Scientist: The target is the CerR family C-terminal domain-containing protein from Sphingomonas: MLLVQARLLEVAIAEFGSKGLDGASTRGIAARAGTAMSSISYHYGSKEGLYLAAADHIGRRMGEEMADLLEPSDVDERDPAAARVAIQRMLERFADKMAGHATDGWALFVAREQTHPGAAFDRLFDGGMGRVLNRLVNLVRVAAGPMNRHTAAIAAVTLFGQVLALRSSRAACLRLLCADELSGVVLVDLKRRIAANTDAMLDRLAVEARETRP

Our starting design is a 93-residue minibinder: SGKLSLASLFAKFTAIAAELGKVYDATDDEDIKEEAYKLIMRILFNMFAIAFFTDDNEEIDEDSEEGKVFQELLRILQENAEILQRKVEEMKQ

The predicted pose of the binder on its target:
Amino acid sequence: MLLVQARLLEVAIAEFGSKGLDGASTRGIAARAGTAMSSISYHYGSKEGLYLAAADHIGRRMGEEMADLLEPSDVDERDPAAARVAIQRMLERFADKMAGHATDGWALFVAREQTHPGAAFDRLFDGGMGRVLNRLVNLVRVAAGPMNRHTAAIAAVTLFGQVLALRSSRAACLRLLCADELSGVVLVDLKRRIAANTDAMLDRLAVEARETRP
Amino acid sequence: SGKLSLASLFAKFTAIAAELGKVYDATDDEDIKEEAYKLIMRILFNMFAIAFFTDDNEEIDEDSEEGKVFQELLRILQENAEILQRKVEEMKQ
């Protein structure tokens, strides 16, 4: 039963991604998943209900991958030094993920939902990854001092940019480092550089926050 | 037809986020500030989600369905940023 529902949702994700909500058909999805049309009506109510369930499935997968980044810390994260350590841990985990290979190919569904966000966007965001990103923004404000939330969000974008480059510029990274994979000593060295850069970026933000305090 | 890489896509997202930061700083209107912040967070989420689910630094054909969707997303985010920029300019008059 759960395997049939998971297969249906993954077929739905692919169909909604390639064709959009309006272009996909529940009959087509059911046929590809090897299930009855009545099963979709019974469990999801409508094509729109199936679309929301597909978004839930994606959000849950992302949240499960990053669940340890949401666990409560024994260290008081209101302490700037503790917040800095938490940021470094988050970026190290993201670097490990970005250095590896993607497994699902669901980017098109997510990108389509971003063009006109609604209830499905809320499901994607609230499935775990939105909380991880909100935590990163909040930790920047603790580690570097008071700043308005958009300044912290921009800082989070740039901090993330370091680790995103391991995926988005992978071929260039491998060529420059004369490596076949981002692993082993190469990955250790990259993470060490990212950690040092992150400390410097947070130090600079702290100076700027002190300069703009009321 | 042209190609779109993840690196170029993320550079454009980052540029839009930076412009939204300028919009945020240029106004005291709390509704405009909230809209700008929401768009910045939407960009951050989108960059992460695309990177999470897209393997390798593949070039994407701009004429493909994927290329069309990513270009449409960039267009919409840019237009929303420009709308907010115009609102801020109108308030200064």

How does it sit?

Colleague: Every structure and outcome here is a computational prediction, not an assay result. The binder's second helix lays Leu44, Phe45, Phe48, Phe52 and Phe53 along a hydrophobic surface that includes target Met62, Phe94, Met129 and Phe160. Its first helix reaches target His150 and Ser168, and its third meets target Leu108 and Arg112.

Scientist: Should the F48Y+A51L variant bind worse than the starting design?

Colleague: Yes, it is predicted to bind worse. Binder Leu51 adds contacts around target Leu164, but binder positions 48 and 52 lose target Met62 and Met66, respectively. A buried hydroxyl or crowding by leucine could be responsible.

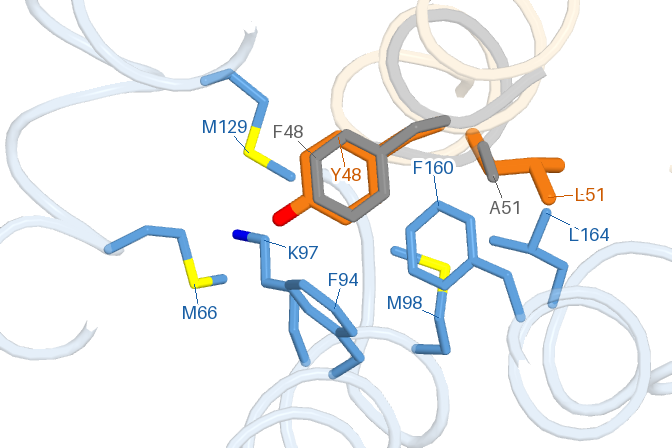
F48Y+A51L near target Phe94, Met98 and Phe160, with old side chains gray, new ones orange and target residues blue. Here and below, any dashes link polar atoms that lie close in one sampled model; only those that persist from model to model count as bonds in the text.

Scientist: Does D25E impair binding?

Colleague: No, predicted binding is intact. The longer acid trades a hydrogen bond to target His150 for one to Asn148 while resting against the histidine, apparently an even exchange.

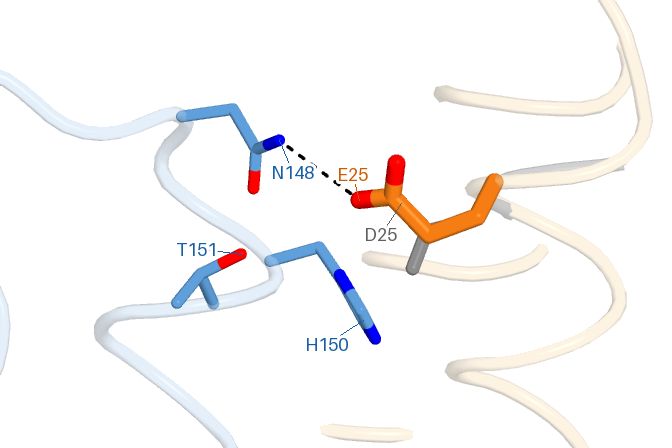
D25E beside target Asn148 and His150.

Scientist: Is binding diminished in the N46R variant?

Colleague: No, it should be undiminished. Binder Asn46 only leans on target Gln114, whereas arginine also hydrogen-bonds to its side chain and backbone. Binder Arg42 loses its own bond to that backbone, which may cancel the gain.

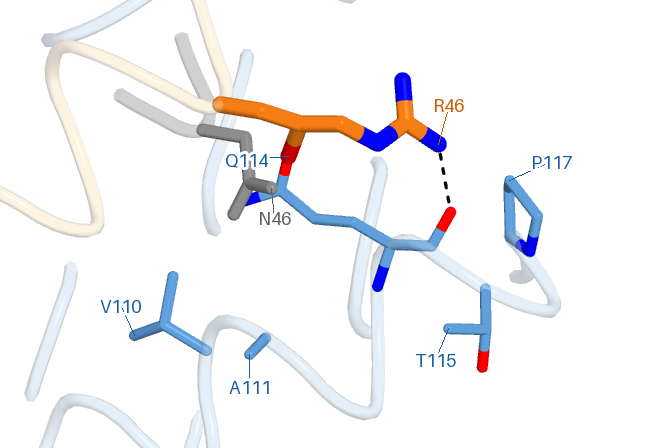
N46R near target Gln114 and Pro117.

Scientist: Is the binder improved by A51S+F53E?

Colleague: It appears not; predicted binding worsens. Binder Ser51 keeps alanine's contacts, while Glu53 bonds to the backbone of target Ala107 but gives up target Ile58, Met62, Trp106 and Val110. Losing that hydrophobic cover is a plausible cause, though neither change is tested alone.

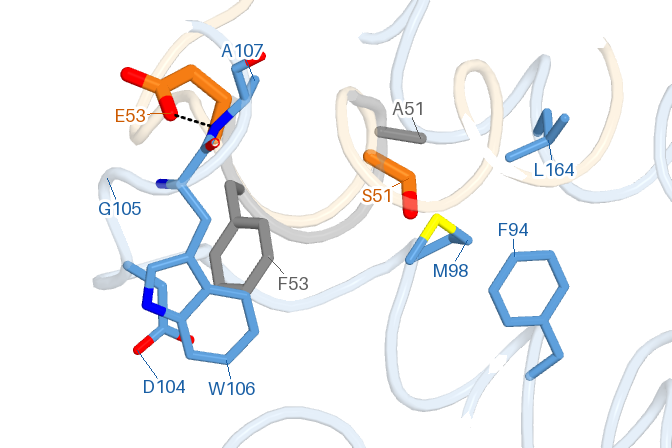
A51S+F53E with target Met98, Trp106 and Ala107.

Scientist: Should E65D bind worse than the current lead?

Colleague: No, it is expected to bind about the same. Shortening this third-helix acid removes its salt bridge to target Arg112, suggesting that the pair contributes little.

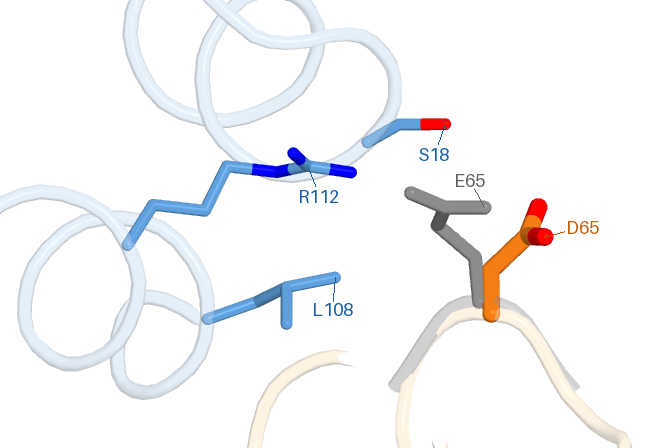
E65D near target Leu108 and Arg112.

Scientist: Does F48P impair binding?

Colleague: Yes, modelled binding is impaired. Proline keeps target Phe94 and reaches Leu133, but loses Met62, Met129 and Phe160. It probably underfills the site and, lacking a backbone NH, may strain the binder's second helix.

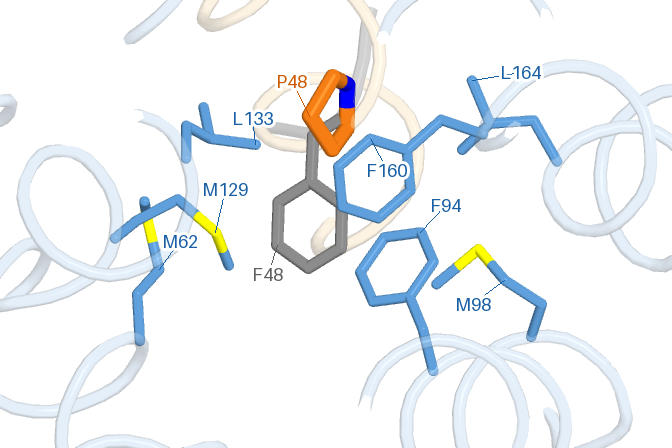
F48P among target Phe94, Met129 and Phe160.

Scientist: Is binding diminished with E66D+V69A?

Colleague: Yes, according to the prediction. Binder Asp66 still meets target Leu108, but where Val69 rests against target Leu108, Ala111 and Arg112, alanine only grazes the surface. Thinner packing under the third helix may explain it, although the shorter acid could contribute.

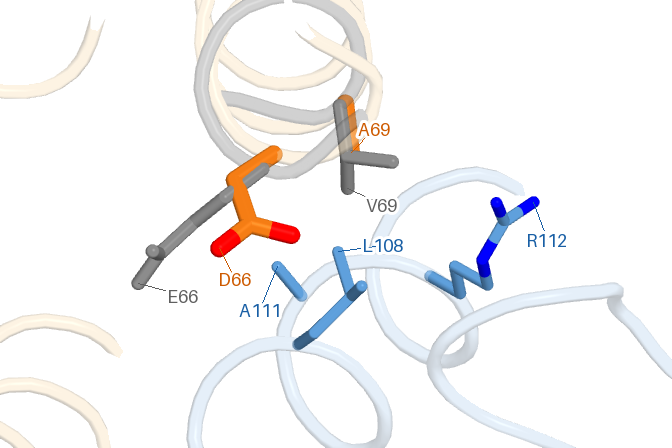
E66D+V69A opposite target Leu108, Ala111 and Arg112.

Scientist: Is the binder improved by I40A?

Colleague: It appears not; computed binding stays about level. This second-helix position keeps target His150 but loses Ala153 and Ile154, so its bulk seems dispensable. The starting design remains the current lead.

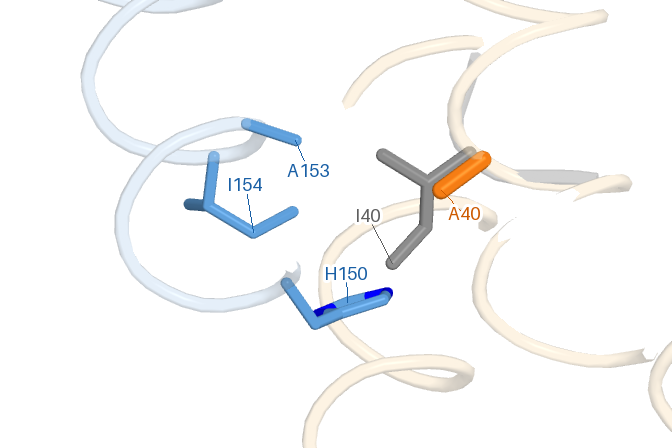
I40A beside target His150, Ala153 and Ile154.

Scientist: Should F53L bind worse than the current lead?

Colleague: No, it is predicted to bind better, and it becomes the current lead. At the end of the second helix, leucine loses target Asp104 and Val110 but retains Ile58, Met62, Trp106 and Ala107. Its backbone now hydrogen-bonds to those of target Gly105 and Trp106. A smaller hydrophobic side chain may let the main chains approach.

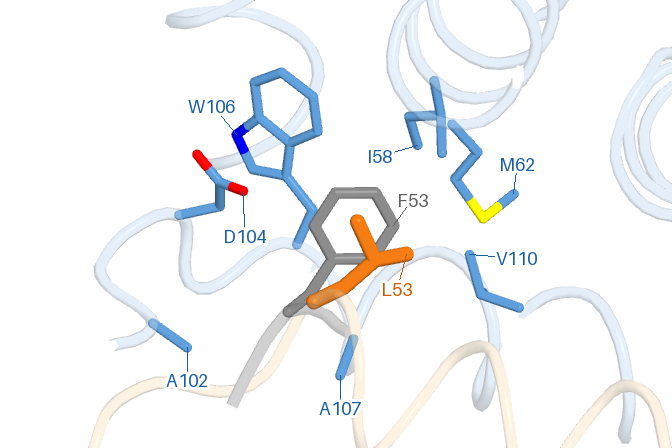
F53L among target Ile58, Met62 and Trp106.

Scientist: Does F48M impair binding?

Colleague: No, binding is expected to hold, though the change is not kept. Methionine retains target Phe94, Met129 and Phe160 and exchanges Met66 for Leu133. A flexible hydrophobic chain seems able to replace the ring.

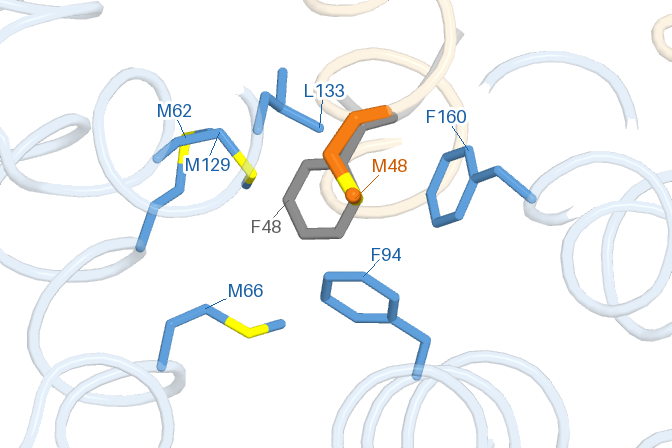
F48M with target Phe94, Leu133 and Phe160.

Scientist: Is binding diminished in the E58N variant?

Colleague: Yes, predicted binding drops. In the current lead, binder loop residue Glu58 lies along target Ser168 through Ala171, bonding to the backbone of the last two residues. Asparagine manages only a bond to the backbone of target Arg167, which probably anchors the loop less well.

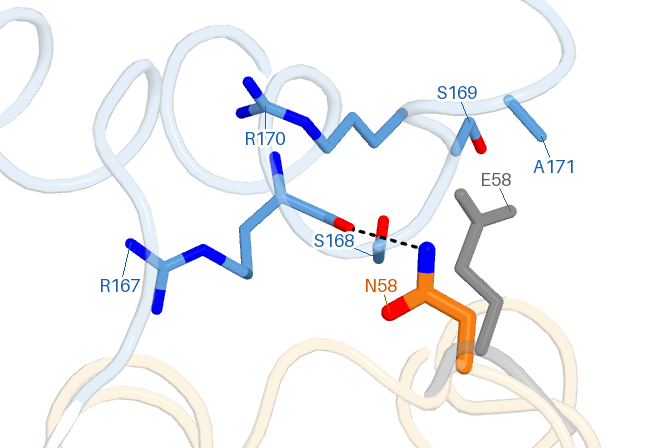
E58N beside target Arg167, Arg170 and Ala171.

Scientist: Is the binder improved by F70N?

Colleague: It appears so in the prediction, and the change joins F53L in the current lead. Binder Phe70 touches target Ala111, while asparagine has no lasting target contact. Elsewhere, binder Ile50 gains target Val110 and Ala111, and binder Phe48 trades target Met66 for Met98. The benefit may be indirect, with the helices settling differently once the ring is gone.

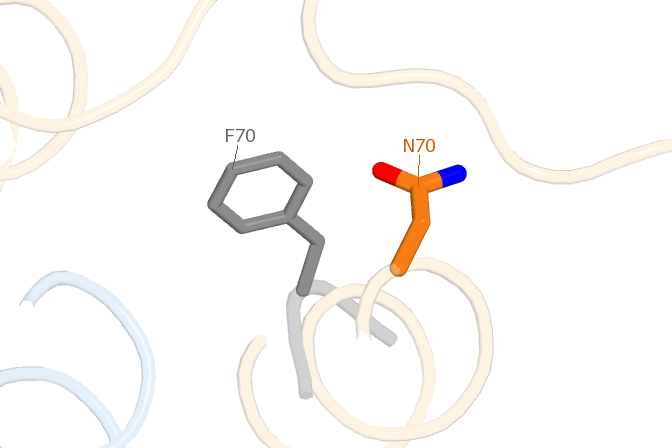
F70N, with the old binder laid onto the new pose and no target residue close enough to draw.

Scientist: Should E58P bind worse than the current lead?

Colleague: No, the prediction is about the same. Binder Glu58 now touches target Ala171 and forms a salt bridge with target Arg175; proline keeps only the former. Since asparagine loses that contact, staying against the alanine may matter more than charge.

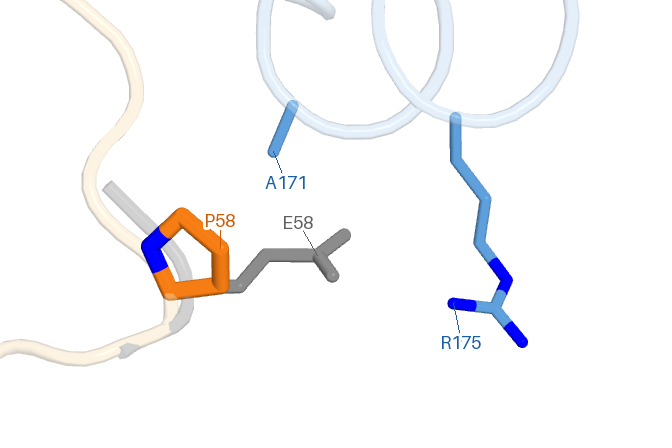
E58P near target Ala171 and Arg175.

Scientist: Does D55S impair binding?

Colleague: No, modelled binding is preserved. Binder loop residue Asp55 hydrogen-bonds to target His101 and lies against Arg167 and Arg170. Serine bonds to target Arg167 instead, which may compensate.

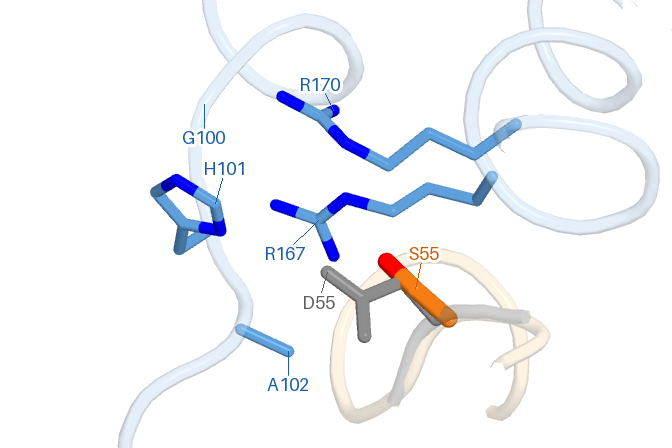
D55S with target His101, Arg167 and Arg170.

Scientist: Is binding diminished with M41F+D55E?

Colleague: No, it is computed to be about equal. Binder Phe41 adds target Phe125 and Leu133 to methionine's contacts, and binder Glu55 keeps target His101 while bonding to the backbone of Ala102. The extra contacts bring no evident benefit, and the current lead stays.

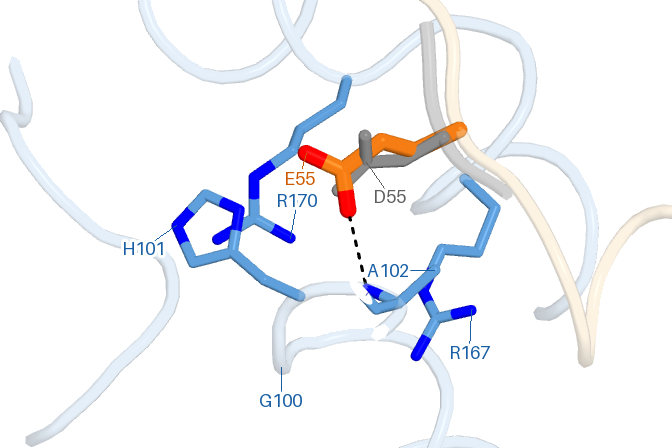
D55E near target His101, Ala102 and Arg167.

Scientist: Is the binder improved by A18Q+F48M?

Colleague: It appears so; predicted binding strengthens, and both changes are kept. In the binder's first helix, Gln18 only brushes target Ile154, as alanine does, plus Thr158. Binder Met48 holds target Phe94, Met129 and Phe160 but loses Met98 and Leu133, while binder Glu59 gains a salt bridge to target Arg175. F48M alone is neutral on an earlier lead, which hints at a role for glutamine, but the contacts do not settle it.

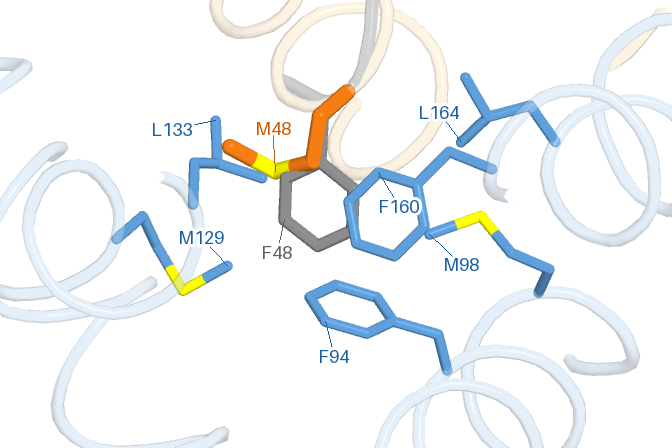
F48M among target Phe94, Met129 and Phe160.

Scientist: Should Y37H+N46Y bind worse than the current lead?

Colleague: Yes, it is predicted to be far worse. Binder His37 keeps target Arg149 but loses His150. Binder Tyr46 extends beyond target Gln114 onto Val110 and Ala111, while binder Ile50 loses that valine and Ala49 loses target Met62. The new ring may displace the second helix, but either change could be to blame.

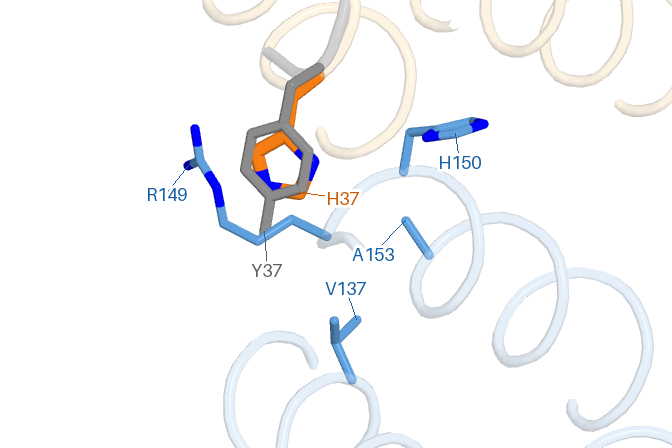
Y37H beside target Arg149 and His150.

Scientist: Which design is best overall?

Colleague: The one carrying A18Q+F48M+F53L+F70N, predicted to bind far better than the start, with a confidently modelled interface: SGKLSLASLFAKFTAIAQELGKVYDATDDEDIKEEAYKLIMRILFNMMAIAFLTDDNEEIDEDSEEGKVNQELLRILQENAEILQRKVEEMKQ

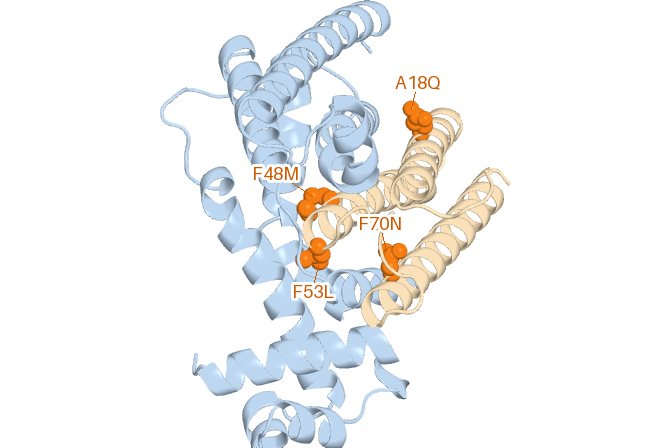
The final complex, with the target pale blue, the binder pale orange and side chains that differ from the start as orange spheres.

Scientist: What does this target want from a binder?

Colleague: The predictions favor a hydrophobic second helix, with binder Leu44, Phe45, Met48 and Phe52 covering the target surface around Met62, Phe94, Met129 and Phe160. Binder position 48 accepts methionine or phenylalanine, and 53 does better with leucine than phenylalanine. The following loop seems to need contact near target Ala171, and binder position 70 favors asparagine over a ring. Polar contacts at binder positions 25, 55 and 65 are more forgiving.

They argue against proline at binder position 48 and asparagine at 58. They also disfavor F48Y+A51L, A51S+F53E, E66D+V69A and especially Y37H+N46Y. Those pairs suggest avoiding polar groups in the hydrophobic patch, thinner packing under the third helix and crowding along the second.